# Reshaping a minibinder for an archaeal exosome protein

The target was an exosome protein from the archaeon Ignisphaera aggregans, and the sequence used may represent just one domain of it.

Target sequence: MRRDIEVTEITITTHCHATEDIEKVKKAFLNVIPRELHGSTKIDIEVLHGYYGNPITKLKSRFKNNEAIQVLKHILSLLSKSDISYILSSLELRYYKKSNKIYLRLDKQAAYLGRLALYEGDDAIVVEISFSVLKSLEAVKEYINRLYMELQNVDRSISSS

The binding site combined a helical stretch (S89, S90, E92, L93 and R94), the loop after it (Y95, Y96 and K98), the strand residues Y103 and R105, and an acidic loop made of E120, G121 and D122. The binder was a 63-residue helical minibinder that met this surface mainly through its second and third helices.

Starting design: SKEEERMLRALAKEYEKMNAKELMELVQEYYAEGAPGKTIKLAEEFYWRKYAEEQKAAKKKNN

Predicted complex (target, then binder):
């Protein structure tokens, strides 16, 4: 019996630094999450202290099974085609085999404005994507591609209705 | 910052000694550990350069 790869968990994490507005950081954080899930989303908030005691607020949410799939679909629907192509072409660097996870780093400012974009700076929204079956990097690429194509087909159907 | 720049230069010296496979494994660990984004970006830049050099060298050997 062949077992298809599935997303089992997504963890979203970001930090709010002392110089940032926590409500704006929360808005950016929630924009990574589909609106349908906002009412039931639990945001774990932890106040940390840096080297000199400066407070840093960590925000974390975890999504499992069907909700994780919904979150991944949301993220893929808002990323640009060029960002998705870059993720797929660089997937070997983002894929940690020992935990079977993919790591994405998203721009907090873009997310605040309702856009999702890959981010190369230090201060990011980190998305960890876990999978049910470890097969290969190609299986993960195929899964992401299928999901992305499915989203495009749904959009075409809605538009033509 | 100047301290951050000195650290990145020191890391670059270490990355220069590594091959593409070693850099790939290091970047994977950096993502998993939550290393700073600029550190990840630097290691990725070295990875892509080393990968390209190794592919070119392998092609010339087969010719």
């Amino acid at each position: 019996m062949r077992r298809d790869i599935e997303v089992t968990e997504i963890t979203i994490t970001t930090h709010c630094h002392a110089t940032e507005d926590i409500e704006k950081v929360k808005k950016a954080f929630l924009n990574v999450i589909p609106r349908e899930l906002h009412g039931s989303t639990k945001i774990d908030i932890e106040v940390l202290h840096g080297y000199y005691g400066n407070p840093i607020t960590k925000l974390k949410s975890r999504f499992k099974n069907n909700e994780a799939i919904q979150v991944l679909k949301h993220i893929l629907s808002l990323l640009s085609k060029s960002d998705i192509s870059y993720i797929l072409s660089s997937l070997e660097l983002r894929y940690y085999k020992k935990s079977n996870k993919i790591y994405l780093r998203l721009d907090k400012q873009a997310a605040y404005l309702g856009r999702l974009a890959l981010y190369e700076g230090d201060d990011a929204i980190v998305v960890e994507i876990s999978f049910s079956v470890l097969k290969s990097l190609e299986a993960v690429k195929e899964y992401i591609n299928r999901l992305y194509m499915e989203l495009q087909n749904v959009d075409r159907s809605i538009s033509s209705s | 910052s100047k301290e951050e720049e000195r650290m990145l230069r020191a890391l670059a010296k270490e990355y220069e000694k590594m091959n593409a496979k070693e850099l790939m494994e290091l970047v994977q660990e950096y993502y998993a550990e939550g290393a700073p984004g600029k550190t990840i970006k630097l290691a990725e830049e070295f990875y892509w350069r080393k990968y390209a050099e190794e592919q070119k060298a392998a092609k010339k050997k087969n010719n």

All structures and binding effects described here were predicted by computer, and none was measured in a laboratory. At each step, a script edited the running best, and the variant was compared with it. Every edit named below was made in the binder.

## Helix 2 and the surface around L93

Step 1 was Y31→F. With this edit installed, the binder was predicted to be about equivalent to the starting design. The binder's Y31 had rested against the target's L93, R94, Y103 and R105, and phenylalanine kept all of those contacts. The two side chains differ only by a hydroxyl, so the ring appeared to be the useful part. With nothing gained, tyrosine stayed.

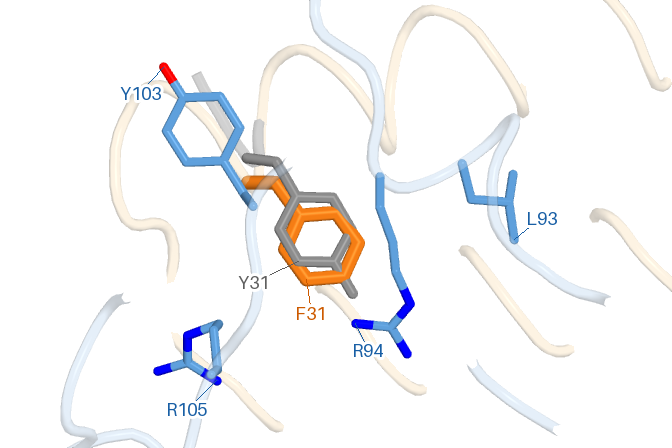
Y31→F beside the target's L93, R94, Y103 and R105, with the old side chain in gray, the new one in orange and target residues in blue. The close-ups each come from a single predicted structure, whose polar contacts are dashed; the description keeps to bonds found in a majority of the models.

Step 2 tried Q28→K, which was predicted to leave a far poorer binder than the running best. Glutamine had hydrogen-bonded to the backbone of the target's E92 while lying against L93. With lysine, the model could no longer place the binder reliably. Lysine can donate hydrogen bonds too, but it is longer and charged, and it probably could not reproduce the fit of a neutral amide. The edit was dropped.

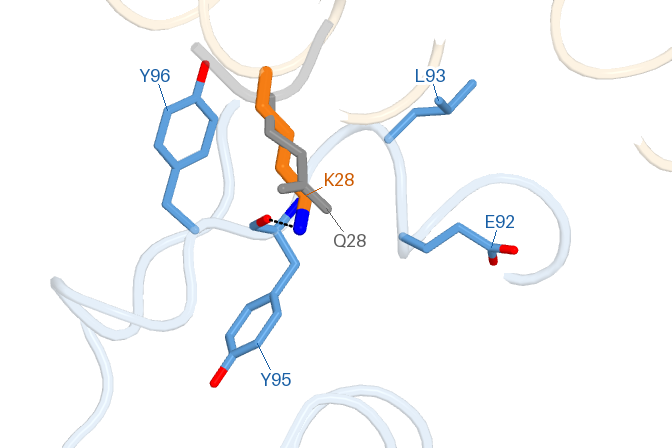
Q28→K near the target's E92, L93, Y95 and Y96.

In step 3, the Q28→R/W48→F variant showed greatly reduced binding in the prediction. It had no dependable bound structure and was discarded. Arginine replaced the same backbone-bonding glutamine, while phenylalanine shrank the helix 3 ring that had covered the target's S90 and L93. The previous step made position 28 a reasonable suspect, but either edit could have contributed.

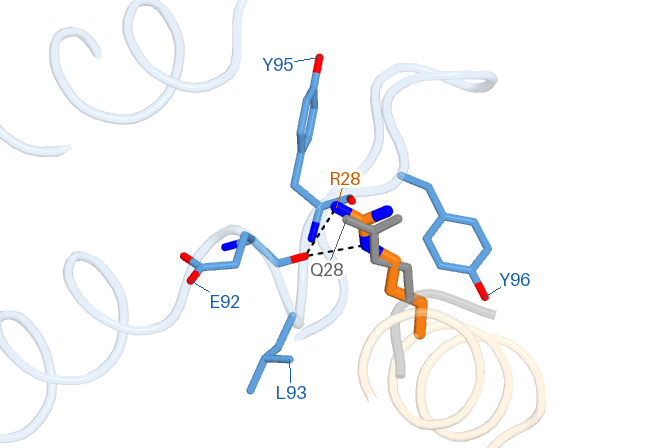
Q28→R with the target's E92, L93, Y95 and Y96.

## The acidic loop and the edges of the interface

What K38→R produced in step 4 was tighter predicted binding. The binder's K38, near the start of helix 3, had leaned on the target's D122 and hydrogen-bonded to it through the backbone. Arginine kept the backbone bond and added a salt bridge to D122. Both side chains are positive, so the gain probably came from geometry: arginine reaches farther, and its flat guanidinium group pairs well with a carboxylate. This variant became the running best.

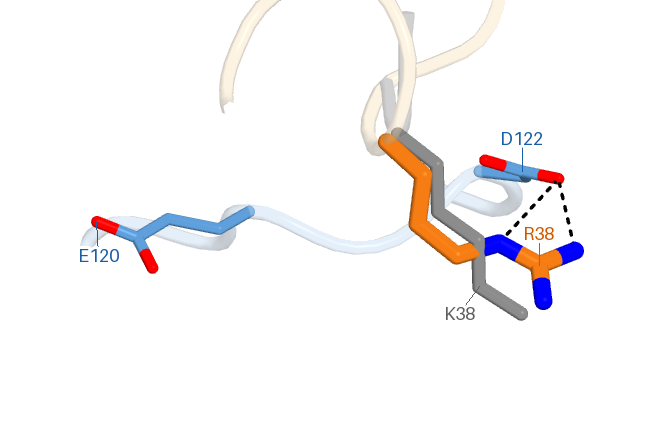
K38→R facing the target's E120 and D122.

Predicted affinity for the A10→I variant, in step 5, stayed about the same. Position 10 lay in helix 1, and neither alanine nor isoleucine made lasting contact with the target. A larger hydrophobic side chain has little to offer an interface that it cannot reach. Alanine was retained.

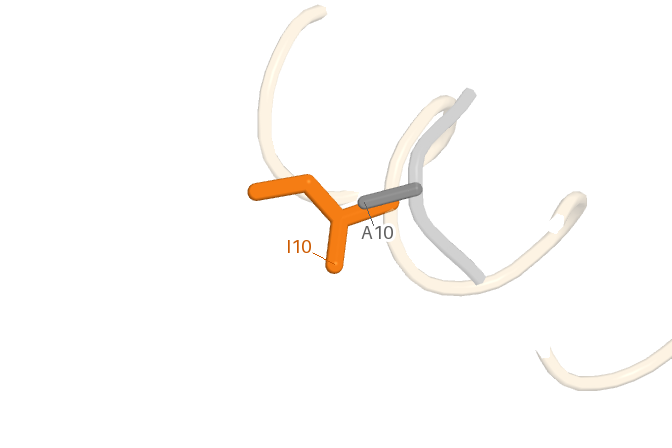
A10→I, with no target residue near enough to be drawn.

Per the model, P36→R/W48→H in step 6 probably lowered affinity for the target. In the loop before helix 3, proline had only brushed the target's D122, whereas arginine packed against it. The binder's Y31 also gained a hydrogen bond to the target's R94. However, histidine at 48 gave up tryptophan's packing on S90 and L93 and only grazed Y86 and L93. Losing that broad ring may have outweighed the new contacts, although removing proline could also have loosened the loop. Neither edit was kept.

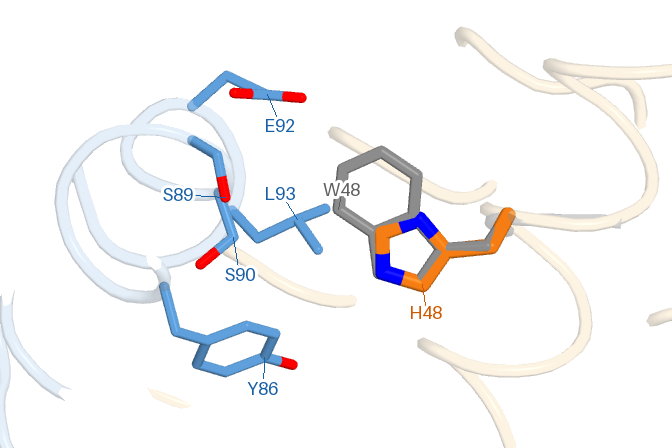
W48→H near the target's Y86, S89, S90, E92 and L93.

With Y31→F/A35→M installed in step 7, the binder was predicted to be far inferior. Phenylalanine again preserved the contacts with the target's L93, R94, Y103 and R105. In the binder's loop, A35 had made no stable contact, and methionine merely skimmed R105. These contacts did not explain so large a loss. Y31→F had been neutral on the starting design, which cast suspicion on the bulkier loop residue, but A35→M was never tried alone. The pair was rejected.

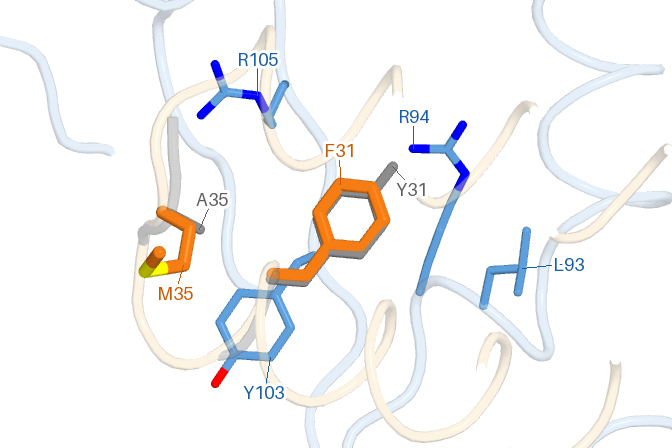
Y31→F/A35→M with the target's L93, R94, Y103 and R105.

Against the running best, R38→K/W48→R in step 8 was predicted to make a much poorer binder. The restored lysine lost both the salt bridge and the backbone bond to the target's D122, keeping only a faint contact with E120. Arginine at 48 lightly touched Y86, S89, S90 and L93 without settling against them. The first edit undid the gain of step 4, and the second exchanged a rigid aromatic surface for a flexible charged chain. Both ends of the helix 3 contact seemed to have loosened, and the variant was set aside.

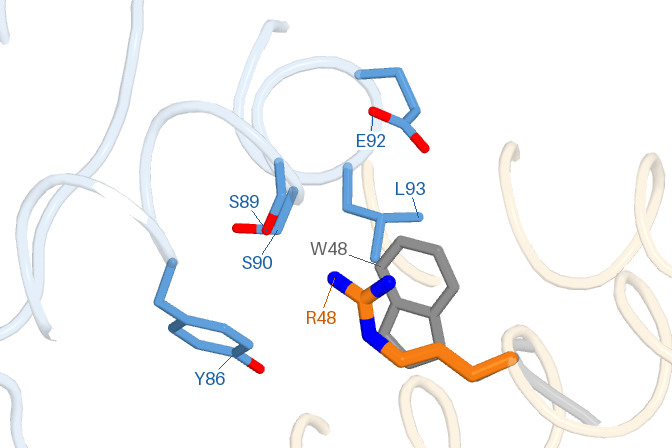
W48→R beside the target's Y86, S89, S90, E92 and L93.

The R38→F variant of step 9 showed sharply reduced modelled binding. Arginine's salt bridge and backbone bond to the target's D122 both vanished, and phenylalanine made only glancing contact with E120 and D122. This single edit suggested that bulk was no substitute for positive charge, since a nonpolar ring gives carboxylates nothing to pair with. R38 stayed.

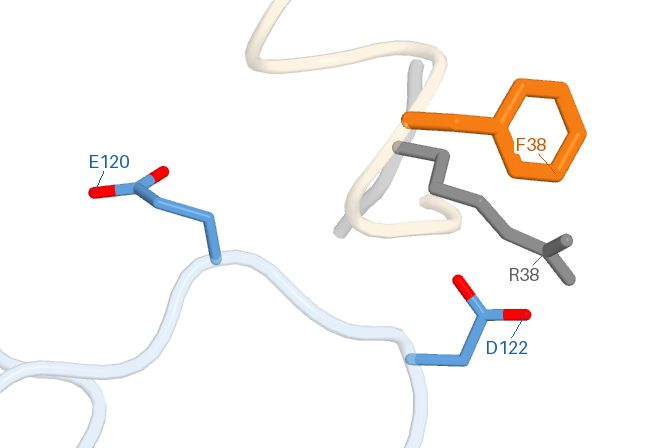
R38→F next to the target's E120 and D122.

What E4→M/T39→I produced in step 10 was stronger predicted binding. The binder's E4, in helix 1, had held a negative charge close to the target's D122. Neutral methionine removed that like-charge pairing and only just reached D122, while the binder's R38 now packed against the aspartate as well. Neither threonine nor isoleucine at 39 held a contact with the target. Relief of repulsion was the most direct explanation, but I39 might have helped by steadying helix 3, and no variant separated the two. Both edits entered the running best.

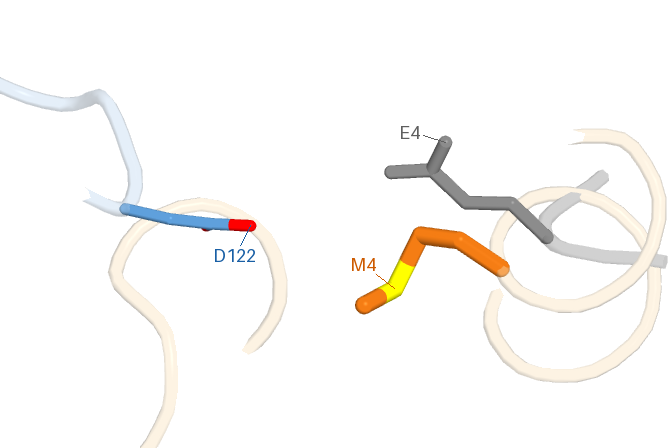
E4→M near the target's D122.

## The binder's loop and the helices on either side

Predicted affinity for the P36→F variant fell steeply in step 11. Proline had made only a marginal contact with the target's D122, yet the model found no convincing complex with phenylalanine. Lost contact alone could hardly account for that. Proline restricts the backbone, and here it may have shaped the turn that presented the binder's G37 and R38 to D122. A bulky ring might also have crowded the acidic loop. Proline was kept.

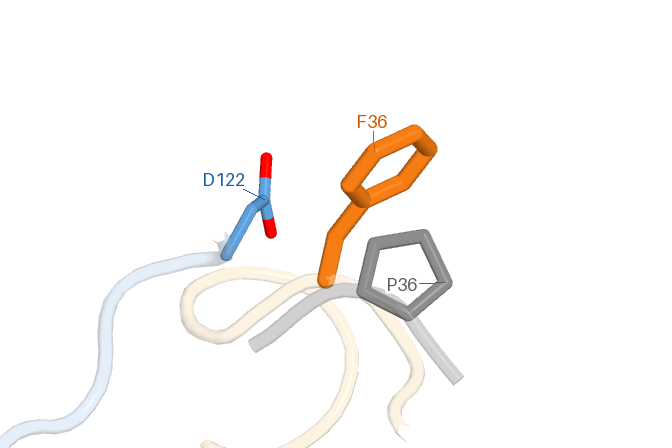
P36→F beside the target's D122.

According to the model, E29→D/P36→I in step 12 probably lowered affinity by a wide margin. The binder's E29, in helix 2, had lain against the target's Y96, and P36 had sat at the fringe of D122. The variant had no trustworthy bound arrangement. Aspartate is shorter than glutamate and less favorable in a helix, while isoleucine again removed the loop's proline. Step 11 had shown that replacing P36 could be costly on its own, so this result said little about position 29. Both edits were abandoned.

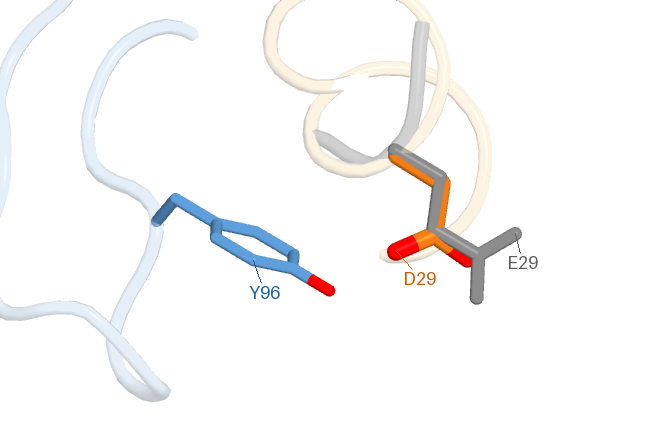
E29→D with the target's Y96.

With M24→Q installed in step 13, the design was expected to be a roughly equivalent binder. Methionine in helix 2 had packed against the target's E92 and L93, and glutamine did likewise. The two are unbranched and similar in length, so reach may have mattered more here than strict hydrophobicity. The running best kept methionine.

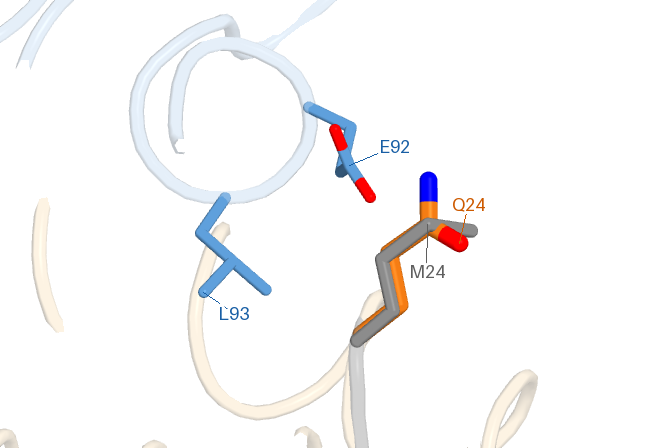
M24→Q against the target's E92 and L93.

In step 14, Y31→V/K41→R was predicted to leave the binder far poorer than the running best. The binder's Y31 had spanned the target's L93, R94, Y103 and R105, and K41 in helix 3 had both packed against E120 and formed a salt bridge with it. After the edits, the binder's placement became uncertain. Valine was probably too short to cover what either aromatic ring had covered, though arginine may also have fitted E120 less well despite keeping the charge. Neither edit was carried forward.

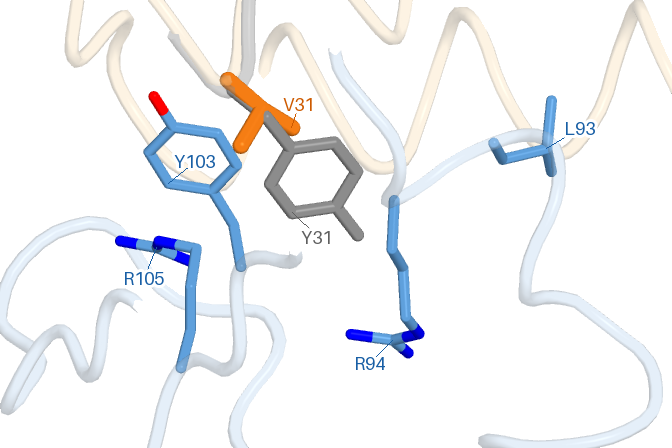
Y31→V, overlaid on the earlier design's pose, with the target's L93, R94, Y103 and R105.

## Side chains facing E92 and E120

The Q28→E variant of step 15 showed much weaker binding in the model. In the running best, Q28 hydrogen-bonded to the backbone of the target's E92 and packed against L93 and Y95. Glutamate has nearly the same shape, yet it yielded no reliable complex. It lacks the amide's hydrogen-bond donor and would bring a negative charge near E92. Together with the lysine and arginine variants, this suggested that the position needed a neutral donor of the right length. Q28 remained.

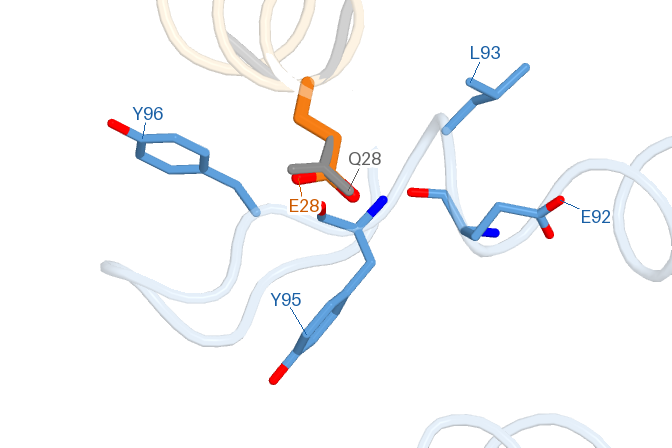
Q28→E, superimposed on the earlier design's pose, with the target's E92, L93, Y95 and Y96.

What R38→L/K41→R produced in step 16 was far weaker predicted binding. The binder's R38 had engaged the target's D122 through its backbone, its packing and its charge, while K41 had paired with E120. The model could not settle on a bound structure for the variant. Leucine cannot form a salt bridge, so the loss echoed that seen with phenylalanine at 38. K41→R had again arrived with another substantial change, leaving its own effect unknown. The running best was unchanged.

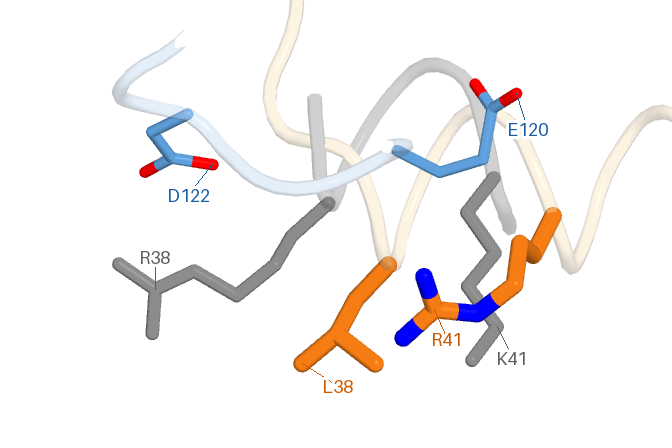
R38→L/K41→R facing the target's E120 and D122.

Predicted affinity for the A32→G/Y47→E variant dropped heavily in step 17. The binder's A32 had nestled against the target's Y96 and Y103, and Y47 had hydrogen-bonded to E92 while resting on L93. No credible complex emerged after the edits. Glycine removed the contacting methyl group and tends to destabilize helices, while glutamate replaced a ring and its hydrogen-bond donor with a charge that could repel E92. Either might have been enough, and both were discarded.

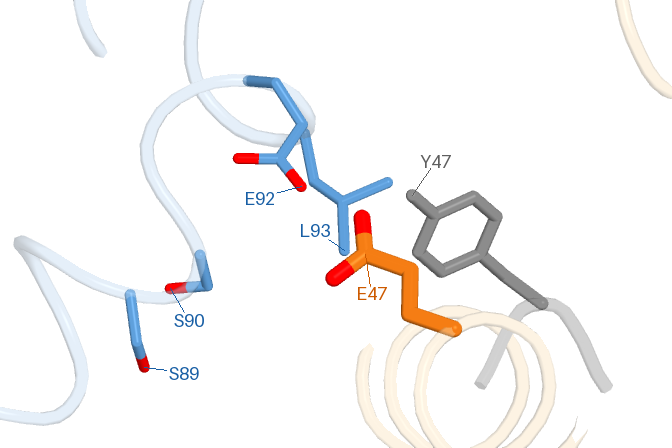
Y47→E, placed on the earlier design's pose, with the target's S89, S90, E92 and L93.

Per the model, E44→S/Y51→K in step 18 probably boosted affinity for the target. Both positions lay in helix 3. E44 had packed against the target's L93, which the smaller serine scarcely reached. Y51 had made no persistent contact, but lysine formed a salt bridge with the target's E92, and the binder's Y47 gained packing against E92 too. The new charge pair was a plausible source of the gain. Removing an acid from beside the hydrophobic L93 may also have helped, and the edits were not tested separately. Both were adopted.

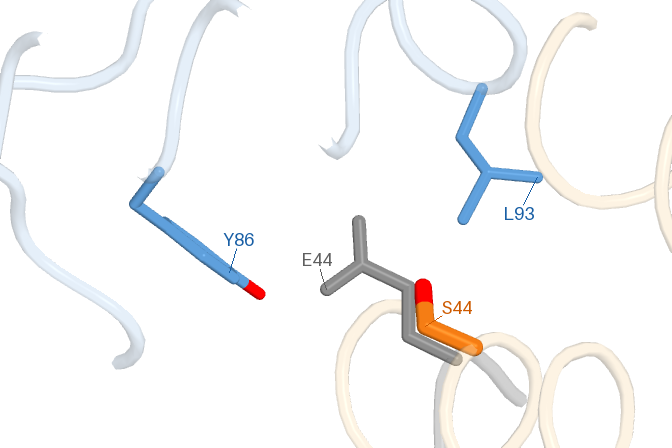
E44→S near the target's Y86 and L93.

## What this target wants from a binder

The best design overall carried E4→M/K38→R/T39→I/E44→S/Y51→K. It was predicted to bind far better than the starting design, and its interface was modelled with confidence.

Final design: SKEMERMLRALAKEYEKMNAKELMELVQEYYAEGAPGRIIKLASEFYWRKKAEEQKAAKKKNN

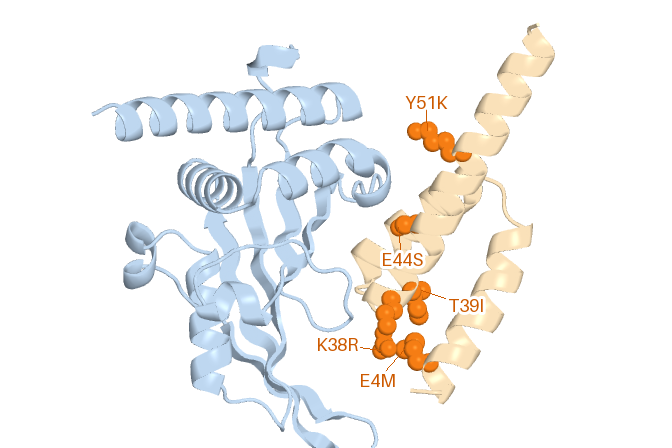
The whole final complex, with the target in pale blue, the binder in pale orange and the side chains that differ from the start as orange spheres.

The predictions favored a binder that enclosed the target's L93, using M24, V27, Q28, Y31, Y47 and W48. Position 31 accepted either tyrosine or phenylalanine, and position 24 accepted glutamine. Position 28 favored its neutral amide, which in the final model bonded to the backbone of the target's E92 and Y95. Variants that replaced A32, Y47 or W48 all fared worse, though always with a second edit present, so keeping the small alanine and the large aromatic rings was the cautious choice.

Around that core, the predictions favored complementary charges. The binder's R38 paired with the target's D122, K41 with E120, K51 with E92, and E29 with K98. The evidence was most direct at position 38, where arginine outperformed both lysine and phenylalanine. Backbone hydrogen bonds from G37 and R38 also held D122, just after a proline that appeared worth preserving.

The changes to avoid, on these predictions, were a charge of either sign at 28, a nonpolar side chain at 38 and replacement of P36. Paired edits also argued, less firmly, against extra bulk at 35 and against acidic binder residues near the target's D122 or E92.